Mutations in a nanobody directed at a DUF1905 domain-containing protein

The site on this target, a DUF1905 domain-containing protein from Chloroflexota, posed a mixed chemical problem. Its strands and loops place aromatic side chains among acidic and polar ones, so a binder has to cover a nonpolar surface while compensating any polar groups it removes from water. All structures and changes in binding described here were predictions, not measurements.

Target sequence: MSEPDNKVFDATVQKEGSFTFVAIPFSPREAWGAKPRYPVTGTINDIAVRGTLGALGKDYFLRLAAAWLRDSGIKPGEKVIVKLSLAEPRLSSSNQE

Starting nanobody: QVQLQESGGGLVQPGGSLRLSCAASGSISSMNIMGWYRQTPGNQRELVATILGSIPLEYADSLKGRFTISRENAENTVYLQMNSLKPEDTAIYYCKYVGFRPNGPSTEYWGQGTQVTVSS

This is the structural model for those sequences.
Amino acid sequence: MSEPDNKVFDATVQKEGSFTFVAIPFSPREAWGAKPRYPVTGTINDIAVRGTLGALGKDYFLRLAAAWLRDSGIKPGEKVIVKLSLAEPRLSSSNQE
Amino acid sequence: QVQLQESGGGLVQPGGSLRLSCAASGSISSMNIMGWYRQTPGNQRELVATILGSIPLEYADSLKGRFTISRENAENTVYLQMNSLKPEDTAIYYCKYVGFRPNGPSTEYWGQGTQVTVSS
Repeated sequence: MSEPDNKVFDATVQKEGSFTFVAIPFSPREAWGAKPRYPVTGTINDIAVRGTLGALGKDYFLRLAAAWLRDSGIKPGEKVIVKLSLAEPRLSSSNQE
Repeated sequence: QVQLQESGGGLVQPGGSLRLSCAASGSISSMNIMGWYRQTPGNQRELVATILGSIPLEYADSLKGRFTISRENAENTVYLQMNSLKPEDTAIYYCKYVGFRPNGPSTEYWGQGTQVTVSS
């Protein structure tokens, strides 16, 4: 909850055509270090979400799948509370140290 | 404010090709989607293609394979390459720009349209 790598922010769900997403208002590089990818886990309005951040230059976004939107009931244009942290990318495939 | 300038429309024979251009200027959001829509008289505008950065997002199902959307990174100009044109492709083609902000509603702008006429 108060973890340094847990980010909480407000967002508006954005949509154009079949592309639905929330914009990331912070730098993942500054928050979690320079990485080739940023897999994330968390919630949107307390509904579980996961994915890998998309990037366009220095801007990042989390795309929301159509099935997730349908199951969650969240609509484009809606203001939401987003909570994200960096996902543990391969813990299940590697032995614990 | 965003201004859009389309060009490249005109008269072409069936089977021909055209390349449409749309240049965006003004207060350009770094996070934006641009695209092409087309309209015939008495009908709503219909999607042709959209692009995010250099990555095409969506094509209308009936047009896929004949039309290609692209964007040059150094400019805010989007292109629509239209090949194997058919009379049913005759329409006014509109450029659309949607800019996104982290904490606000998106902003939407349309170009003035460019006529494409496919006729023998």

Residues are numbered sequentially along each chain, not by an antibody convention. All mutations were in the binder, and each mutant was compared with its parent, the best design at that point.

With Phe100 to Ser, in CDR3, the modelled complex seemed far more loosely bound. The phenylalanine had rested against target Gln14 and Phe21, whereas the mutant could not be placed reliably. A small polar side chain probably could not replace the ring's broad surface.

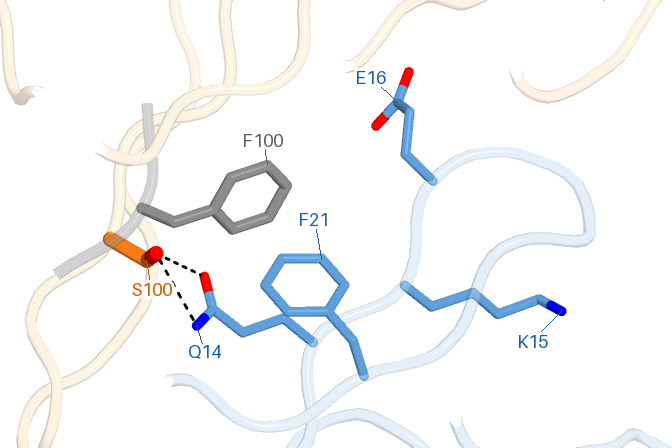
Phe100 to Ser near target Gln14 and Phe21, with the old side chain gray, the new one orange and target residues blue. Only one of the repeated predictions is pictured each time, with dashes for its possible hydrogen bonds; the text follows the consensus of the predictions, so the two can differ.

According to the structural model, Pro102 to Thr, also in CDR3, left binding essentially unaffected. Both residues lay against target Pro25, suggesting that compact threonine could fill much the same space. The parent kept its proline.

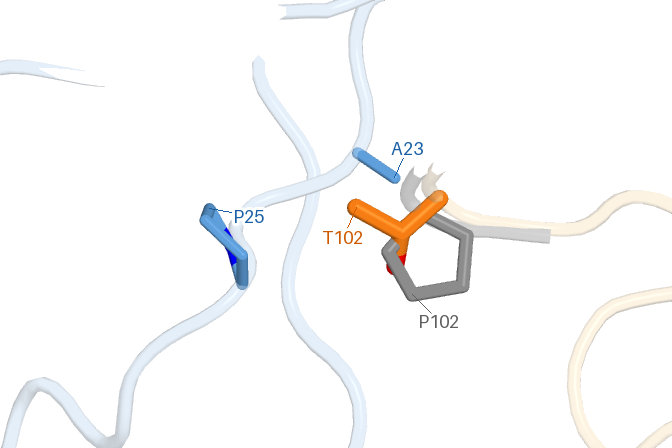
Pro102 to Thr beside target Ala23 and Pro25.

Applied to the parent, Phe100 to Met was predicted to disfavor binding. No dependable pose emerged to show whether methionine reached target Gln14 and Phe21. The penalty was milder than with serine, which suggested that nonpolar bulk substituted only partly for a flat, rigid ring.

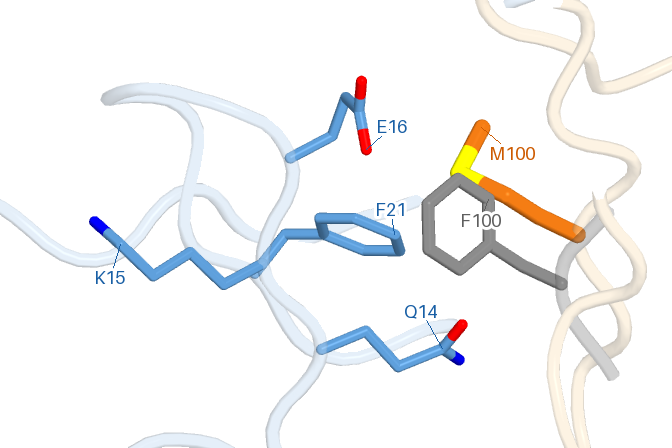
Phe100 to Met beside target Gln14 and Phe21.

The modelled interface with Ser30 to Gly, in CDR1, was likely about as good as the parent's. Serine had hydrogen-bonded to target Asp59, while glycine only grazed that residue and target Leu56. The bond apparently contributed little, or a new contact between binder Met31 and target Phe19 offset its loss. Serine was retained.

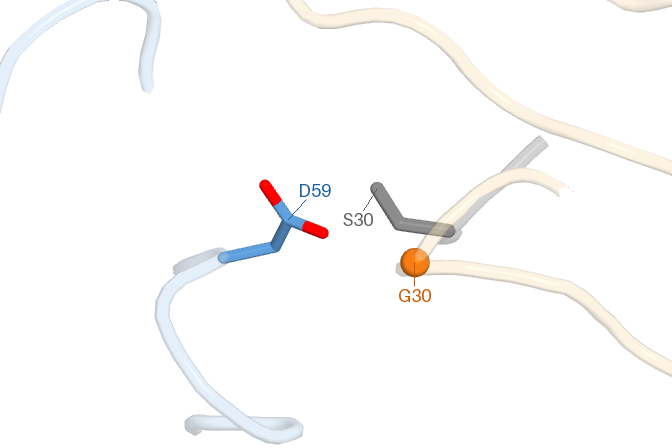
Ser30 to Gly beside target Asp59.

Glu58 to Leu, in CDR2, brought predicted binding down. The glutamate had hydrogen-bonded to both the backbone and the side chain of target Ser18. Leucine's side chain can make neither bond, which may explain why the mutant found no convincing position.

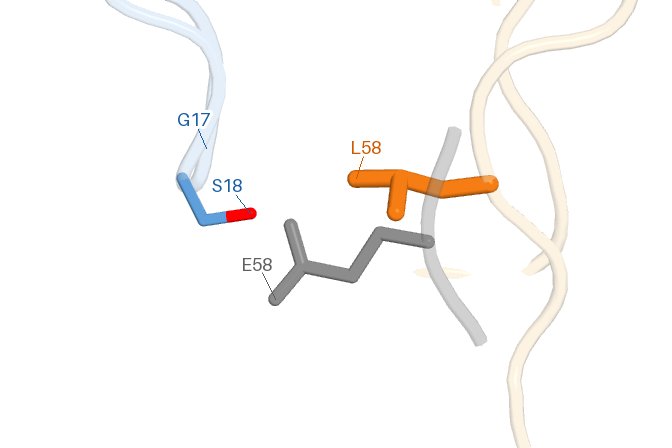
Glu58 to Leu beside target Gly17 and Ser18.

Carrying Leu52 to Lys, in CDR2, the nanobody was expected to bind far less readily. Leucine had nestled among target Phe19, Leu56 and Phe61, and the mutant's placement was uncertain. Burying a charge in this hydrophobic patch was probably costly.

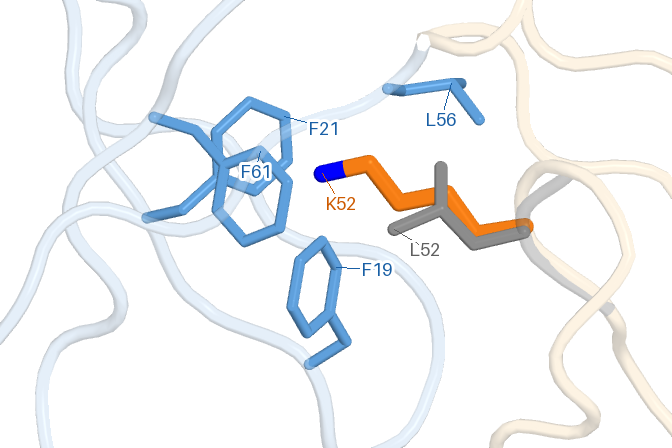
Leu52 to Lys, overlaid on the parent's pose, with target Phe19, Phe21, Leu56 and Phe61.

With Lys96 to Tyr and Ser106 to Gly, both in CDR3, the predicted complex seemed much looser. Lys96 had formed a salt bridge with target Glu16, while Ser106 had only brushed target Gln14. The mutant had no trustworthy pose. Loss of the charge pair was a plausible cause, but the two mutations were not separated.

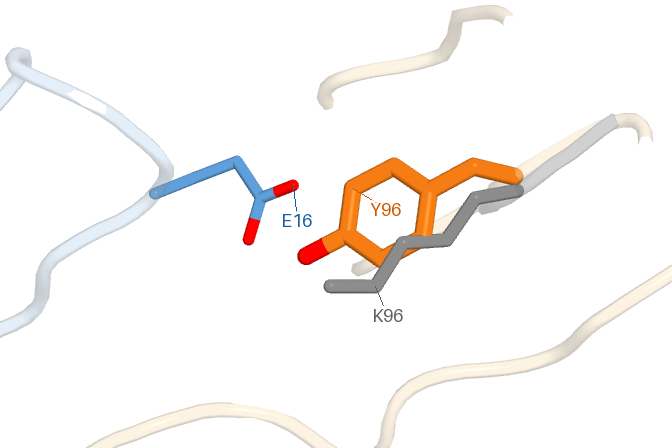
Lys96 to Tyr, overlaid on the parent's pose, with target Glu16.

In the model, Val98 to Thr together with Arg101 to Val, both in CDR3, increased binding, and this mutant became the parent. Valine at 98 had merely leaned on target Glu16, whereas the similarly shaped threonine hydrogen-bonded to it. Position 101 kept its backbone hydrogen bond to target Gln14. A hydroxyl plausibly suited the acidic neighbor better than a methyl group, although neither mutation was tested alone.

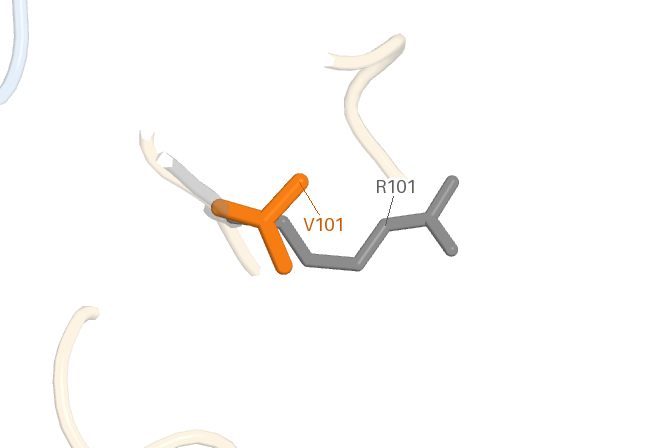
Arg101 to Val, with no target residue near enough to draw.

Introduced into this parent, Leu57 to Tyr in CDR2 and Gly104 to Leu in CDR3 were predicted to disfavor binding strongly. Leu57 had contacted target Phe19, and the Gly104 backbone had hydrogen-bonded to target Thr12 and Gln14. The mutant could not be positioned with confidence. Either larger side chain might have crowded the interface, and replacing glycine could also have restricted the loop's shape.

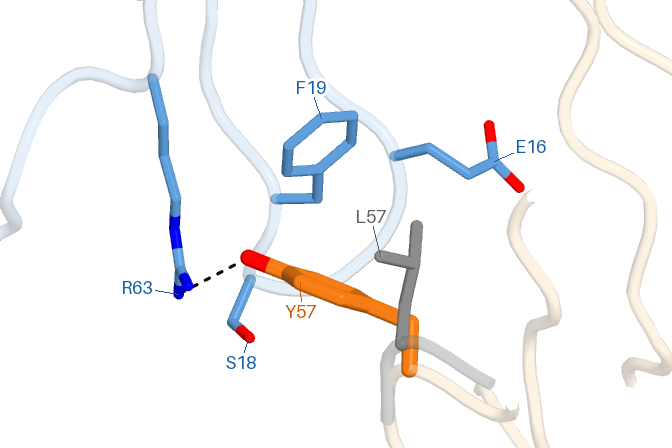
Leu57 to Tyr beside target Ser18 and Phe19.

The computed interface with Asn103 to His, in CDR3, was likely worse than the parent's. Asparagine had fitted against target Asp10 and Ala11, and histidine exchanged that fit for a hydrogen bond to the Asp10 backbone. The new bond apparently did not repay the lost packing.

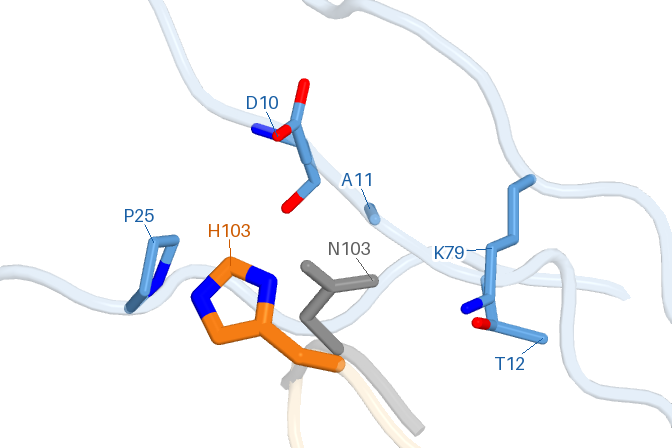
Asn103 to His beside target Asp10, Ala11 and Thr12.

Ser29 to Leu, in CDR1, moved predicted binding up and was carried forward. Neither residue made persistent contact with the target, so the contacts did not explain the gain.

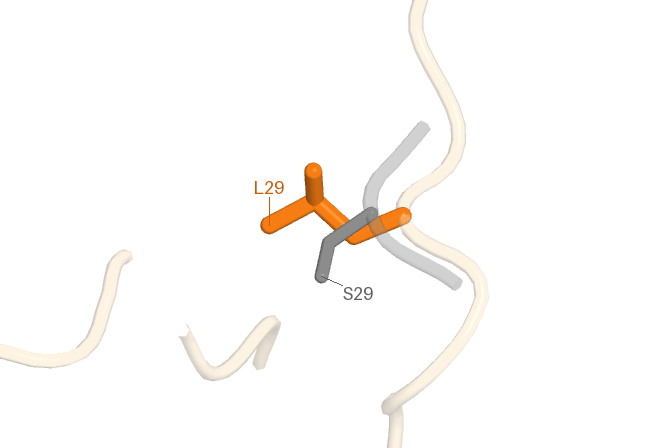
Ser29 to Leu, with no target residue near enough to draw.

Bearing Pro102 to Ile, the nanobody was expected to bind far less readily. Proline in this parent had touched target Ala23 and Pro25, but isoleucine kept only Pro25. Binder Val101 also lost its backbone bond to target Gln14, while binder Asn103 and Met31 lost their packing against target Asp10 and Asp59, respectively. Binder Thr98 gained packing against target Glu16. Since threonine had been tolerated earlier, isoleucine's greater bulk seemed a likelier cause than the loss of proline itself.

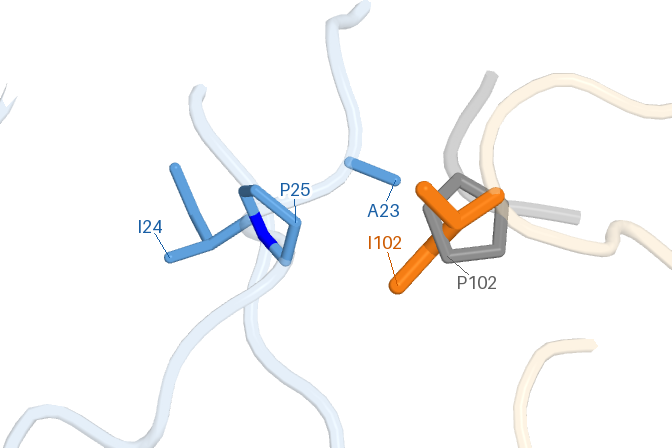
Pro102 to Ile beside target Ala23, Ile24 and Pro25.

With Leu52 to Met, the modelled complex seemed far more tightly bound, and the mutant became the parent. Methionine preserved the contacts with target Phe19, Leu56 and Phe61 and also reached Phe21, while binder Met31 shifted from target Phe21 to Ala23. A long, flexible side chain without lysine's charge probably filled this aromatic patch more completely.

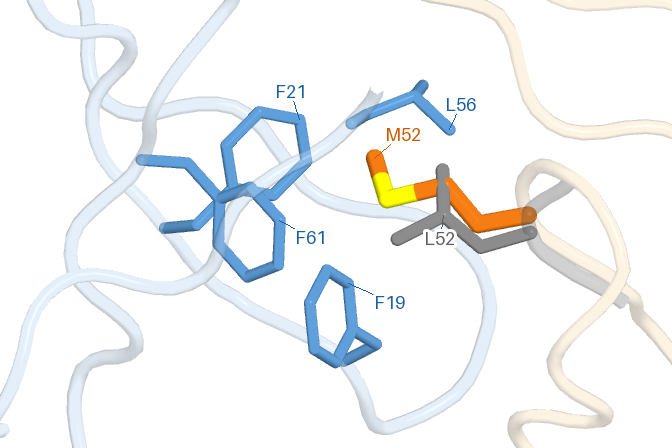
Leu52 to Met among target Phe19, Phe21, Leu56 and Phe61.

According to the model, Gly53 to Arg with Leu57 to His, both in CDR2, greatly decreased binding. Arginine settled against target Leu56, which glycine had scarcely reached, but histidine lost leucine's hold on target Phe19 and found no stable alternative. The lost packing or the new charge beside the hydrophobic patch could have been responsible.

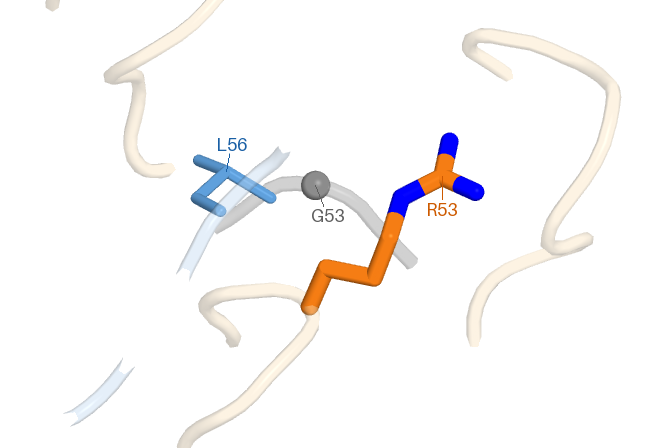
Gly53 to Arg beside target Leu56.

Applied alone to the parent, Leu57 to Tyr was predicted to disfavor binding strongly. Tyrosine still lay against target Phe19, added contact with Ser18 and hydrogen-bonded to the backbone of both, while binder Lys96 lost its packing against target Glu16. These contacts did not readily explain so large a penalty, although the bigger ring may have disturbed the fit around that target loop.

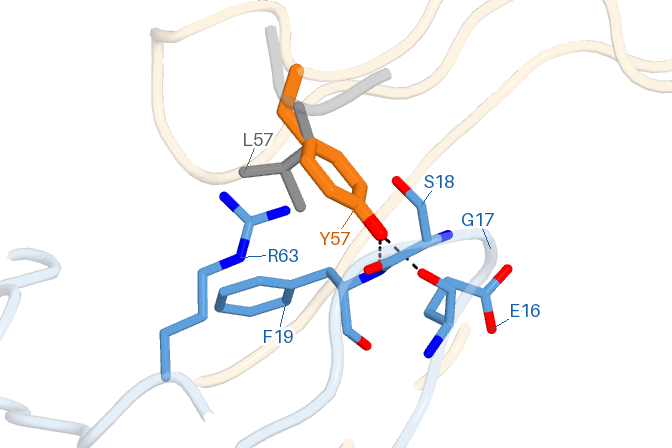
Leu57 to Tyr beside target Glu16, Ser18 and Phe19.

The predicted interface with Met52 to Phe and Glu58 to His was likely far worse than the parent's. Phenylalanine touched target Phe19, Leu56 and Phe61 but missed Phe21, and histidine gave up the hydrogen bonds and packing with target Ser18. Binder Lys96 again lost packing against target Glu16. Both mutations removed contacts, so neither could be assigned the whole effect.

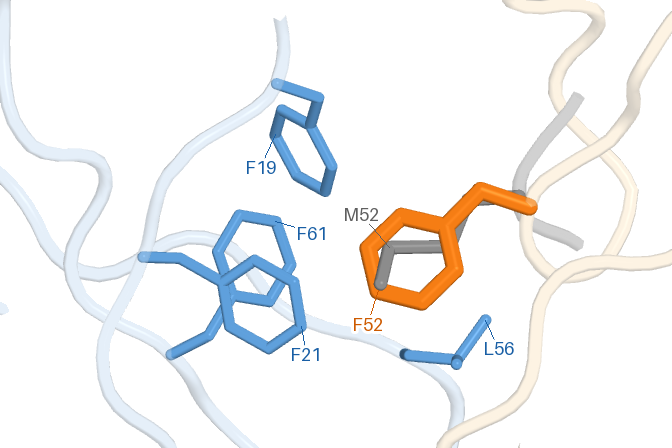
Met52 to Phe among target Phe19, Phe21, Leu56 and Phe61.

The best design combined Ser29 to Leu, Leu52 to Met, Val98 to Thr and Arg101 to Val. It was predicted to bind far better than the starting nanobody, and its interface was modelled with confidence.

Final sequence: QVQLQESGGGLVQPGGSLRLSCAASGSILSMNIMGWYRQTPGNQRELVATIMGSIPLEYADSLKGRFTISRENAENTVYLQMNSLKPEDTAIYYCKYTGFVPNGPSTEYWGQGTQVTVSS

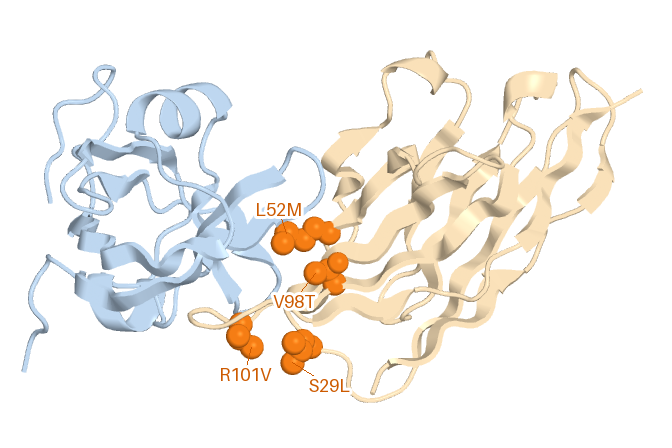
The final complex, with the target pale blue, the binder pale orange and side chains that differ from the start as orange spheres.

Overall, the predictions favored nonpolar cover for the target's hydrophobic patch: flexible methionine at binder position 52 among target Phe19, Phe21, Leu56 and Phe61, leucine at 57 against Phe19, and an aromatic ring at 100 against Gln14 and Phe21. Nearby they favored polar partners, with binder Glu58 bonding to target Ser18. In the preferred design, binder Lys96, Thr98 and framework Tyr37 all engaged target Glu16, although their individual contributions were not isolated. Compact residues at 102 to 104 suited the CDR3 stretch whose backbone bonded to target Thr12 and Gln14, and leucine was favored at 29 for no evident reason. The predictions argued against a positive charge at 52, loss of the ring at 100, a nonpolar residue at 58, and bulkier side chains at 57, 102 or 103, even where these added a hydrogen bond.